Designing a minibinder against a nuclear transport factor 2 family protein

The surface this binder covers is a stretch of beta strands and a neighboring helix, where hydrophobic side chains mingle with charged ones. The target is a nuclear transport factor 2 family protein from Mucilaginibacter sp. 21P. Every structure and outcome here is a model's prediction, untested by experiment.

Target sequence: MEYNTGTTSTKEVIKDFYNALASRNTKMIAGIFATNIDWLIPGDQALAPWLGYRSTPEEVKDFFDMLLDNIESKAFEIEHLITDGDFGVVTGKFVSTMLATGKDYSSPFSAHFRIEDGLIVYYRFLEDSYALVKALTPDQQ

Starting 66-residue binder: GFPIAVDDDGNLYVYLSDHDRADELTEDDVREQFIARGVDPDDVDVAAAWRKALAALRRMRRILRQ

The two are predicted to dock like this:
């Protein structure tokens, strides 16, 4: 069996990220990221100002602080963690309440990571952006 | 009880922080979540939903173990 320390290190960093996320400690979460990060969560930034590009651990902490201020997480479930060398993908699903509208939003997700020197240098989070826009849009009437 | 969520389609979701408490989830916990959502638990297969939620928590525990 060929020992792959890169894959083990990649999986361990990603587990650390989700264990930190479960603790809701935004400083701990941000500490898992490198000083220069290729981060993107795509979508309508006018409705969801936490979306878009970020580049530093301070900006990462701000994202999670903003998320805690705007969203009530009701469920977050991990279904798979798959790694190949320094790259990893996590899939699952979640339910959140948008505090601005009181509407619930459920979505599958995929989260994509690249790890260098034990730190996250690349992050993508993909979700149902149409459902998010609907959840952030007040009902008429 | 256990914080689990039910979406508009009746799907159960579990919470990330509960993975280390997987064996504490009971069928009554699941029943109470359906009741809290306004679903008559006699109209759903609570035991099947409980098994799905338990399997999801155990999977997350396996995935996240250090």
């Amino acid at each position: 069996m060929e020992y792959n320390t890169g894959t083990t290190s990649t999986k361990e960093v990603i587990k650390d990220f989700y264990n930190a996320l479960a603790s809701r400690n935004t400083k701990m979460i941000a500490g898992i990221f490198a000083t220069n990060i290729d981060w993107l969560i795509p979508g309508d930034q006018a409705l969801a100002p936490w979306l878009g590009y970020r580049s530093t651990p301070e900006e990462v902490k701000d994202f999670f602080d903003m998320l805690l201020d705007n969203i009530e997480s009701k469920a977050f479930e991990i279904e798979h963690l798959i790694t190949d060398g320094d790259f990893g993908v996590v899939t699952g699903k979640f339910v959140s309440t948008m505090l601005a509208t009181g509407k619930d939003y459920s979505s599958p997700f995929s989260a994509h990571f690249r790890i260098e020197d034990g730190l996250i240098v690349y992050y993508r989070f993909l979700e149902d952006s149409y459902a998010l826009v609907k959840a952030l849009t007040p009902d008429q009437q | 009880g256990f914080p689990i969520a039910v979406d508009d389609d009746g799907n159960l979701y579990v919470y990330l922080s509960d993975h280390d408490r997987a064996d504490e989830l009971t069928e009554d916990d699941v029943r109470e979540q359906f009741i809290a959502r306004g679903v008559d638990p006699d109209d759903v297969d609570v035991a099947a939903a409980w098994r799905k939620a338990l399997a999801a928590l155990r999977r997350m525990r396996r995935i996240l173990r250090q």

Each design mutates the incumbent, meaning the best binder so far, and is compared with it.

The first design makes P3N and H19Y, both in binder loops. P3 has no steady contact, and H19 only grazes the target's N19. Do these mutations render the binder less effective in the model? No, more effective, and both are kept. N3 brushes the target's K74, while Y19 hydrogen bonds to the target's N19. Tyrosine's longer reach may help, though neither mutation is tried alone.

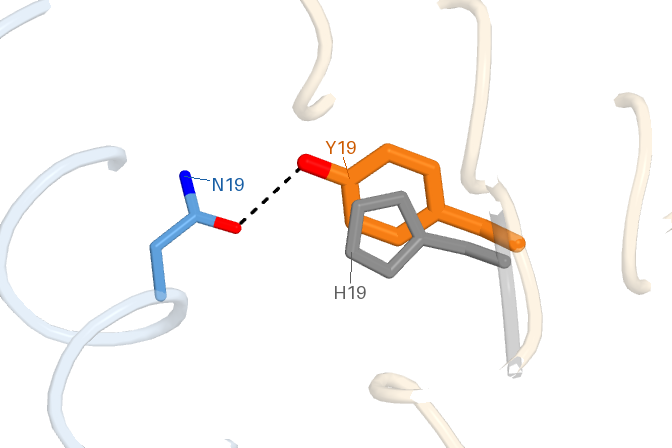
H19Y beside the target's N19, with the old side chain gray, the new one orange and target residues blue. Here and below, any dashes link polar atoms that lie close in one sampled model; the description keeps to bonds found in a majority of the models.

V14E changes a loop valine that rests against the target's E77 and makes backbone hydrogen bonds to F76 and E77. Would one anticipate weaker binding? Yes, far weaker binding is predicted, and V14 stays. The model finds no reliable docking arrangement, plausibly because the new glutamate repels E77.

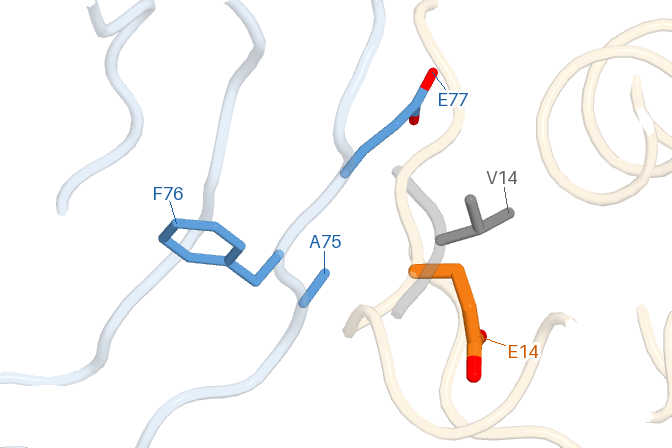
V14E laid onto the earlier pose, near target A75, F76 and E77.

V14L changes that same valine, together with A5Y and S17F. A5, in the first strand, lies against the target's K74 and V95, and loop residue S17 grazes its A22. True or false: this variant is predicted to bind less tightly. False; it is predicted to bind more tightly and becomes the incumbent. Y5 adds packing and a hydrogen bond with the target's D104, L14 retains the backbone bonds, and F17 covers the target's L21 and A22. The extra contact may help, but the credit cannot be divided.

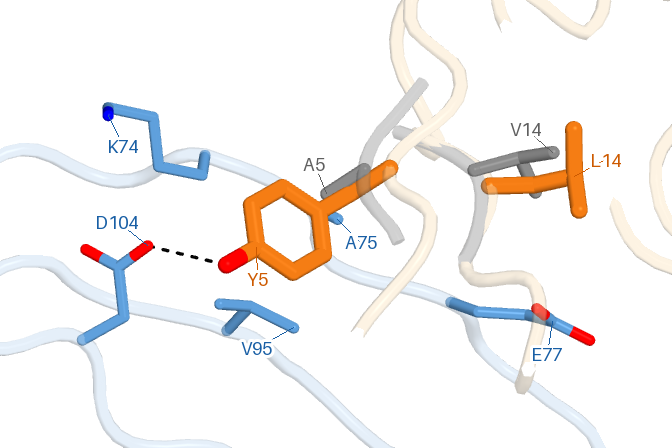
V14L and A5Y among target K74, A75, E77, V95 and D104.

Y5P and D7L alter the first strand, where Y5 meets the target's K74, V95 and D104, and D7 has no lasting contact. Does the pair help or harm predicted binding? It harms it badly and is dropped. No convincing complex forms. Proline lacks an amide hydrogen and could disrupt the strand, although D7L may also contribute.

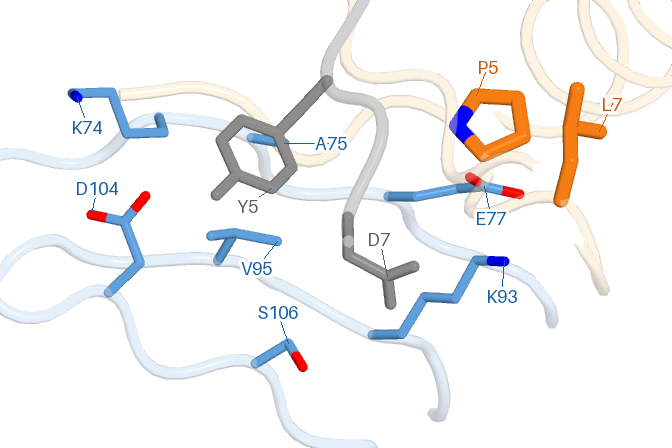
Y5P and D7L laid onto the earlier pose, near target K74, V95 and D104.

L14V and Y15D act on the loop. L14 makes backbone bonds to the target's F76 and E77, while Y15 lies along S73 through F76 and hydrogen bonds to S73. Should we expect a boost in binding? Yes, a boost is predicted, and both carry forward. V14 rests against E77 again, and D15 touches A75 and hydrogen bonds to the backbone of F76. A short polar side chain may suit this exposed backbone, but its effect is not isolated.

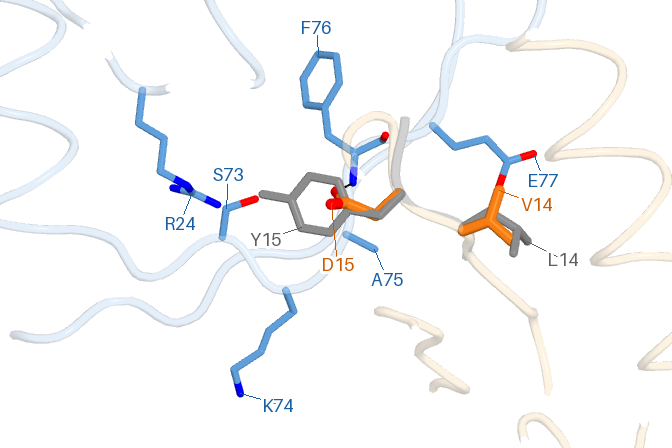
Y15D and L14V beside target R24 and S73 through E77.

Y13S and I63E come next. Y13, in the second strand, covers the target's K93, F94, V95 and S106; I63, in the second helix, covers I78 through L81. Do they make the modelled binder less effective? Yes, much less, and the incumbent stands. The binder has no dependable pose. Losing the ring and placing a charge beside the target's I78, E79 and L81 are both plausible causes.

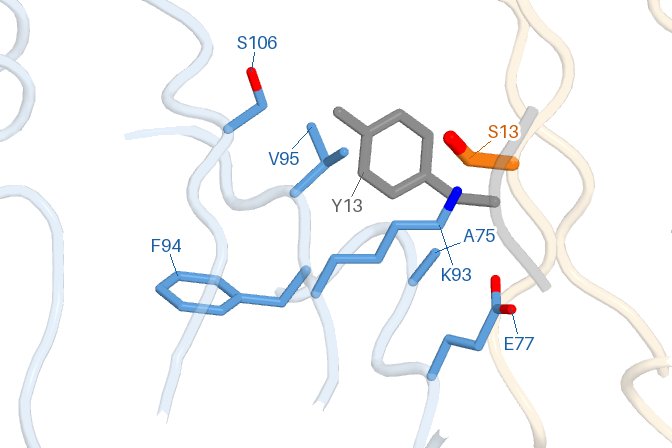
Y13S laid onto the earlier pose, near target K93, F94, V95 and S106.

Y5A, alone, removes the ring that meets the target's K74 and V95 and hydrogen bonds to D104. Would one anticipate poorer binding? No, comparable binding is predicted, and the incumbent keeps Y5. A5 touches only V95, so the tyrosine's other contacts apparently add little in this setting.

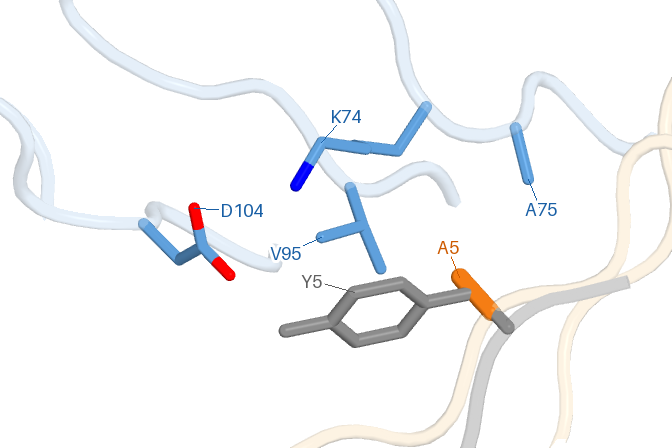
Y5A near target K74, A75, V95 and D104.

F17I and M60L exchange hydrophobic residues. F17 leans on the target's A22, and M60, in the second helix, on E77 and I78. True or false: predicted binding loosens. True, so neither is adopted. I17 scarcely reaches A22, while L60 keeps methionine's partners. Branched leucine may fit less well than flexible methionine, but the contacts do not settle the cause.

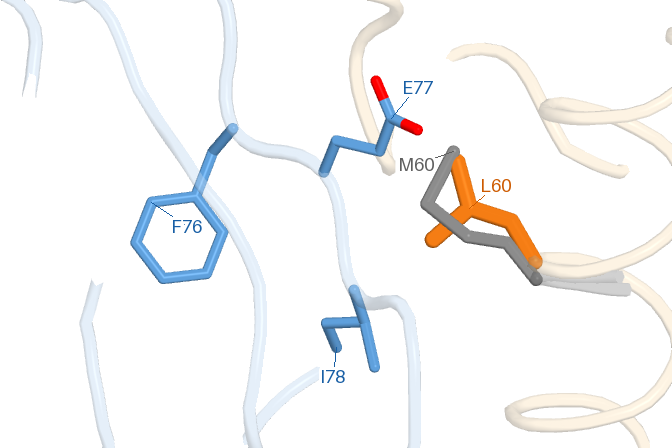
M60L against target F76, E77 and I78.

L12K changes a second-strand residue whose backbone hydrogen bonds to the target's K93. Does it help or harm in the model? It harms binding severely, and L12 stays. The model cannot place the binder with confidence. Since the original contact uses only backbone, the leucine side chain may support the binder's own fold, a role that charged lysine fills poorly.

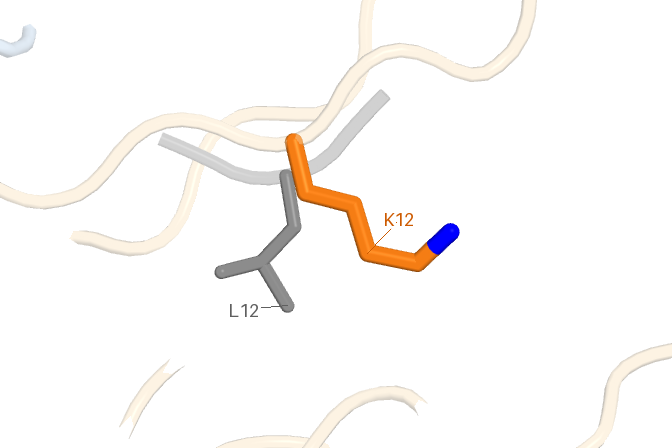
L12K, with no target residue close enough to be drawn.

D15N comes with R37W. D15 touches the target's A75 and bonds to the F76 backbone; R37, in the first helix, grazes D104. Should we expect stronger binding? No, a decline is predicted, and both are discarded. N15 hydrogen bonds to the target's S73 instead and touches A75 and F76, while W37 meets K74. Binder L12 loses its bond to K93, and Y13 leaves F94 and S106, suggesting an unfavorable shift of the second strand.

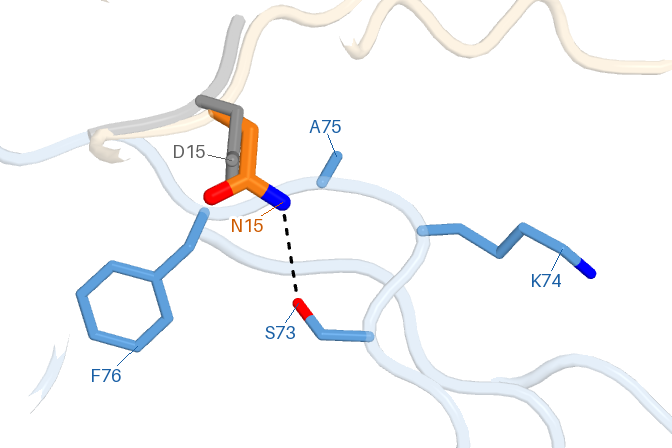
D15N beside target S73, K74, A75 and F76.

N3I, Y5V and L16E arrive together. N3 brushes the target's K74, and Y5 meets K74, V95 and D104. Loop residue L16 nestles against A22 and F76, pairing its backbone with F76. Is the modelled binder less effective? Yes, far less, and all are rejected. I3 still only brushes K74, and V5 touches K74, A75 and V95. E16 retains F76 but loses A22, while binder V14 and D15 lose their hydrogen bonds. Since position 5 tolerates alanine, charge at the hydrophobic site of L16 is the leading suspect.

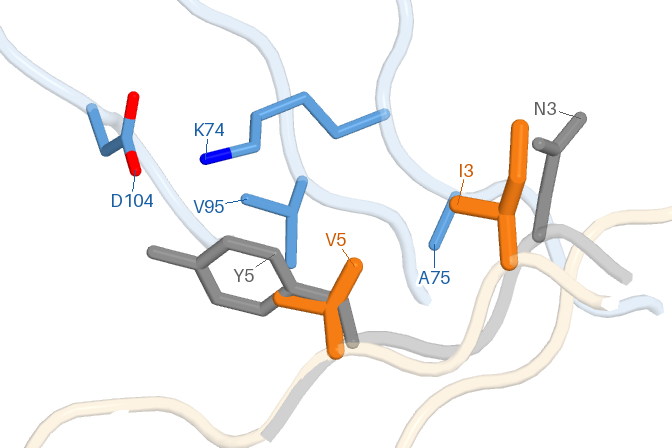
Y5V and N3I near target K74, A75, V95 and D104.

Y13P and M60W replace the ring over the target's K93 through V95 and S106, and the methionine against E77 and I78. Would one anticipate weaker binding? Yes, the prediction is much weaker, so the incumbent remains. No trustworthy pose emerges. Proline could distort the strand, and tryptophan could crowd the helix contact.

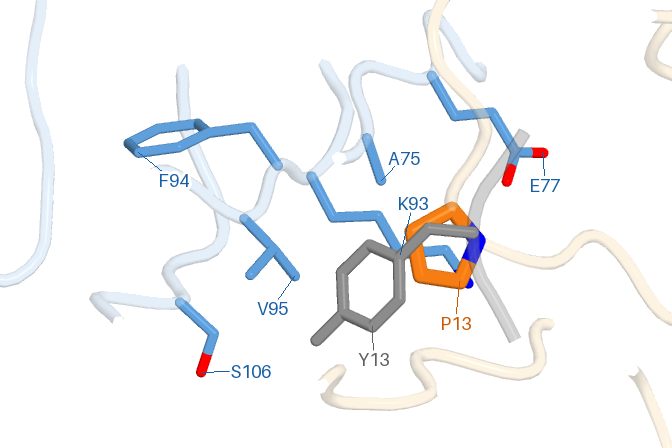
Y13P laid out beside target A75, E77, K93, F94, V95 and S106.

D15Y and M60F put rings where D15 meets the target's A75 and F76, and M60 meets E77 and I78. True or false: the variant is computed to bind less tightly. True, by a wide margin, and it is set aside. Its docking is uncertain. Earlier incumbents dock with Y15, which points tentatively to excess bulk at position 60.

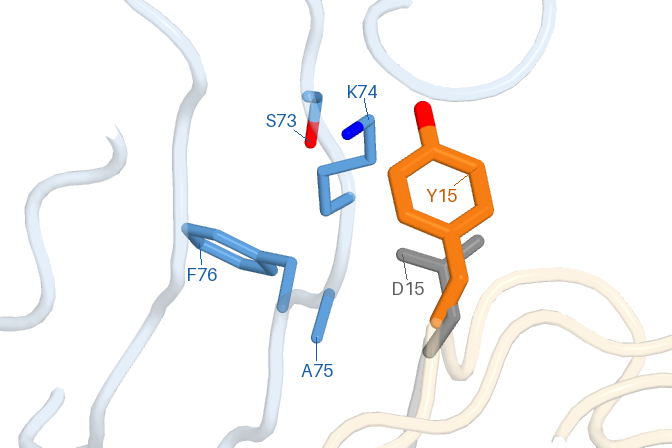
D15Y near target S73, K74, A75 and F76.

F17S, alone, returns the loop residue leaning on the target's A22 to serine. Does this help or harm predicted binding? It helps, and this design becomes the incumbent. S17 hardly touches A22, so the contacts do not explain the gain. Perhaps a small polar residue suits a largely exposed loop position.

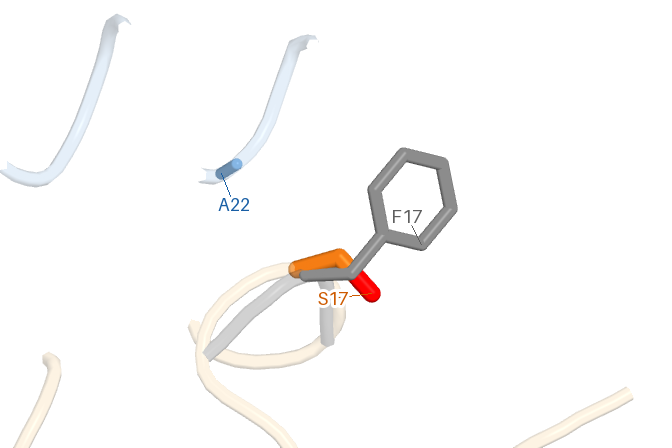
F17S beside the target's A22.

A56R lengthens a second-helix residue that just reaches the target's E77. Should we expect a boost? No, the model predicts a decline, and A56 stays. R56 forms a salt bridge with E77 but also approaches the target's positively charged K93. Binder L12 and V14 lose their backbone bonds to K93 and E77, so repulsion and displacement probably outweigh the new attraction.

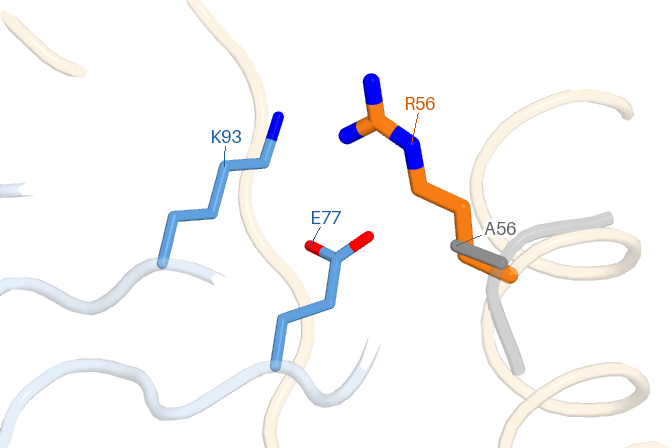
A56R with target E77 and K93.

Y13K and L64A change the ring over the target's K93 through V95 and S106, and a second-helix leucine that contacts I78 and bonds through its backbone to N19. Do they make the binder less effective in the model? Yes, drastically, and neither is kept. No credible binding arrangement remains. Lysine could repel K93, while alanine would leave I78 less covered.

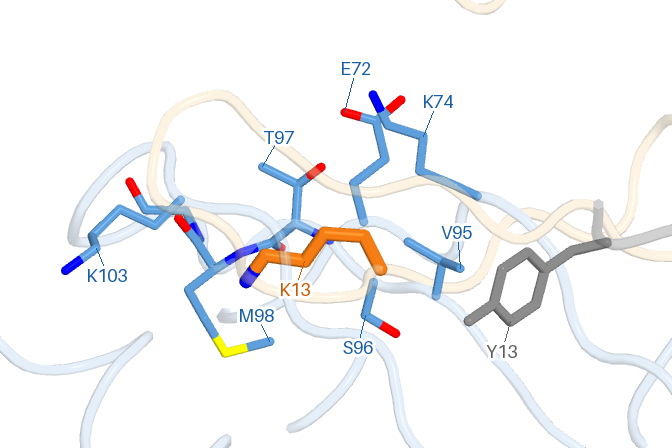
Y13K laid onto the earlier pose, near target K74, V95, S96 and T97.

Y13L replaces the same ring, paired with R65L in the tail, where R65 grazes the target's K15. Would one anticipate poorer binding? Yes, poorer binding is predicted, and the incumbent holds. L65 still grazes K15. L13 keeps the target's K93 and F94 but trades V95 and S106 for A75 and E77, and binder L12 loses its backbone bond. Leucine seems to preserve docking without matching tyrosine's reach, though R65L is not separately tested.

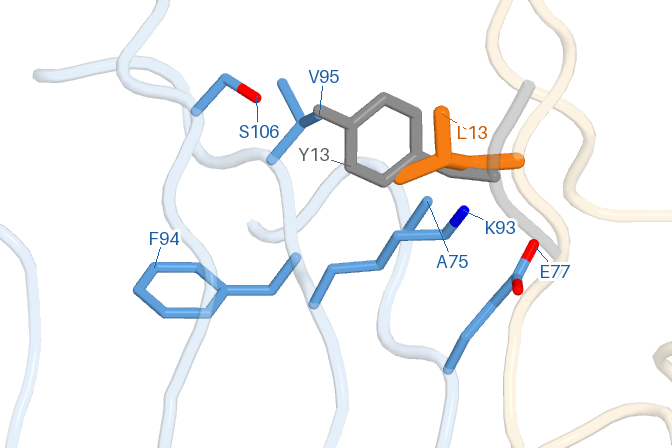
Y13L among target A75, E77, K93, F94, V95 and S106.

The best design overall is the one produced by F17S. It differs from the start by P3N, A5Y, Y15D and H19Y, has a confidently modelled interface, and is predicted to bind far better.

Its sequence: GFNIYVDDDGNLYVDLSDYDRADELTEDDVREQFIARGVDPDDVDVAAAWRKALAALRRMRRILRQ

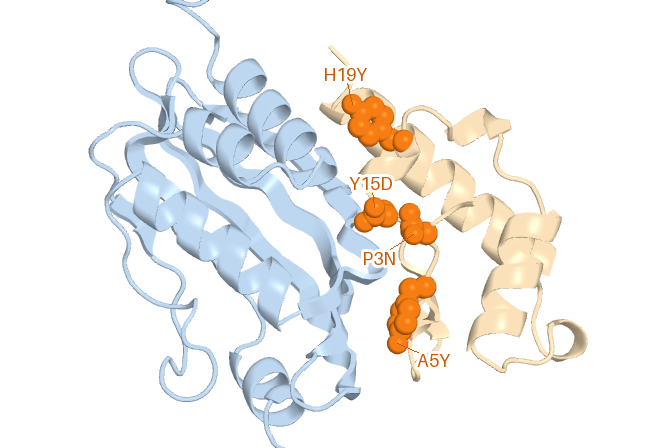
The whole final complex, with the target pale blue, the binder pale orange and side chains that differ from the start as orange spheres.

The predictions favor a binder that hydrogen bonds through L12, V14, D15 and L16 to the target's K93, F76 and E77. They favor uncharged, hydrophobic residues at 12, 14 and 16, and a tyrosine at 13 spanning the target's K93 through V95. Aspartate at 15, serine at 17 and tyrosine at 19 suit the loop, while position 5 accepts alanine or tyrosine. On the second helix, they favor a small residue at 56, methionine at 60, and aliphatic residues at 63 and 64 around the target's I78.

They disfavor lysine at 12, glutamate at 14 and arginine at 56. With less certainty, because the mutations come in combination, they also disfavor proline in the strands, loss of the ring at 13, charge at 16 or 63, and aromatic bulk at 60. Added contacts, even a salt bridge, appear to be a poor trade when they displace the binder's strand and loop.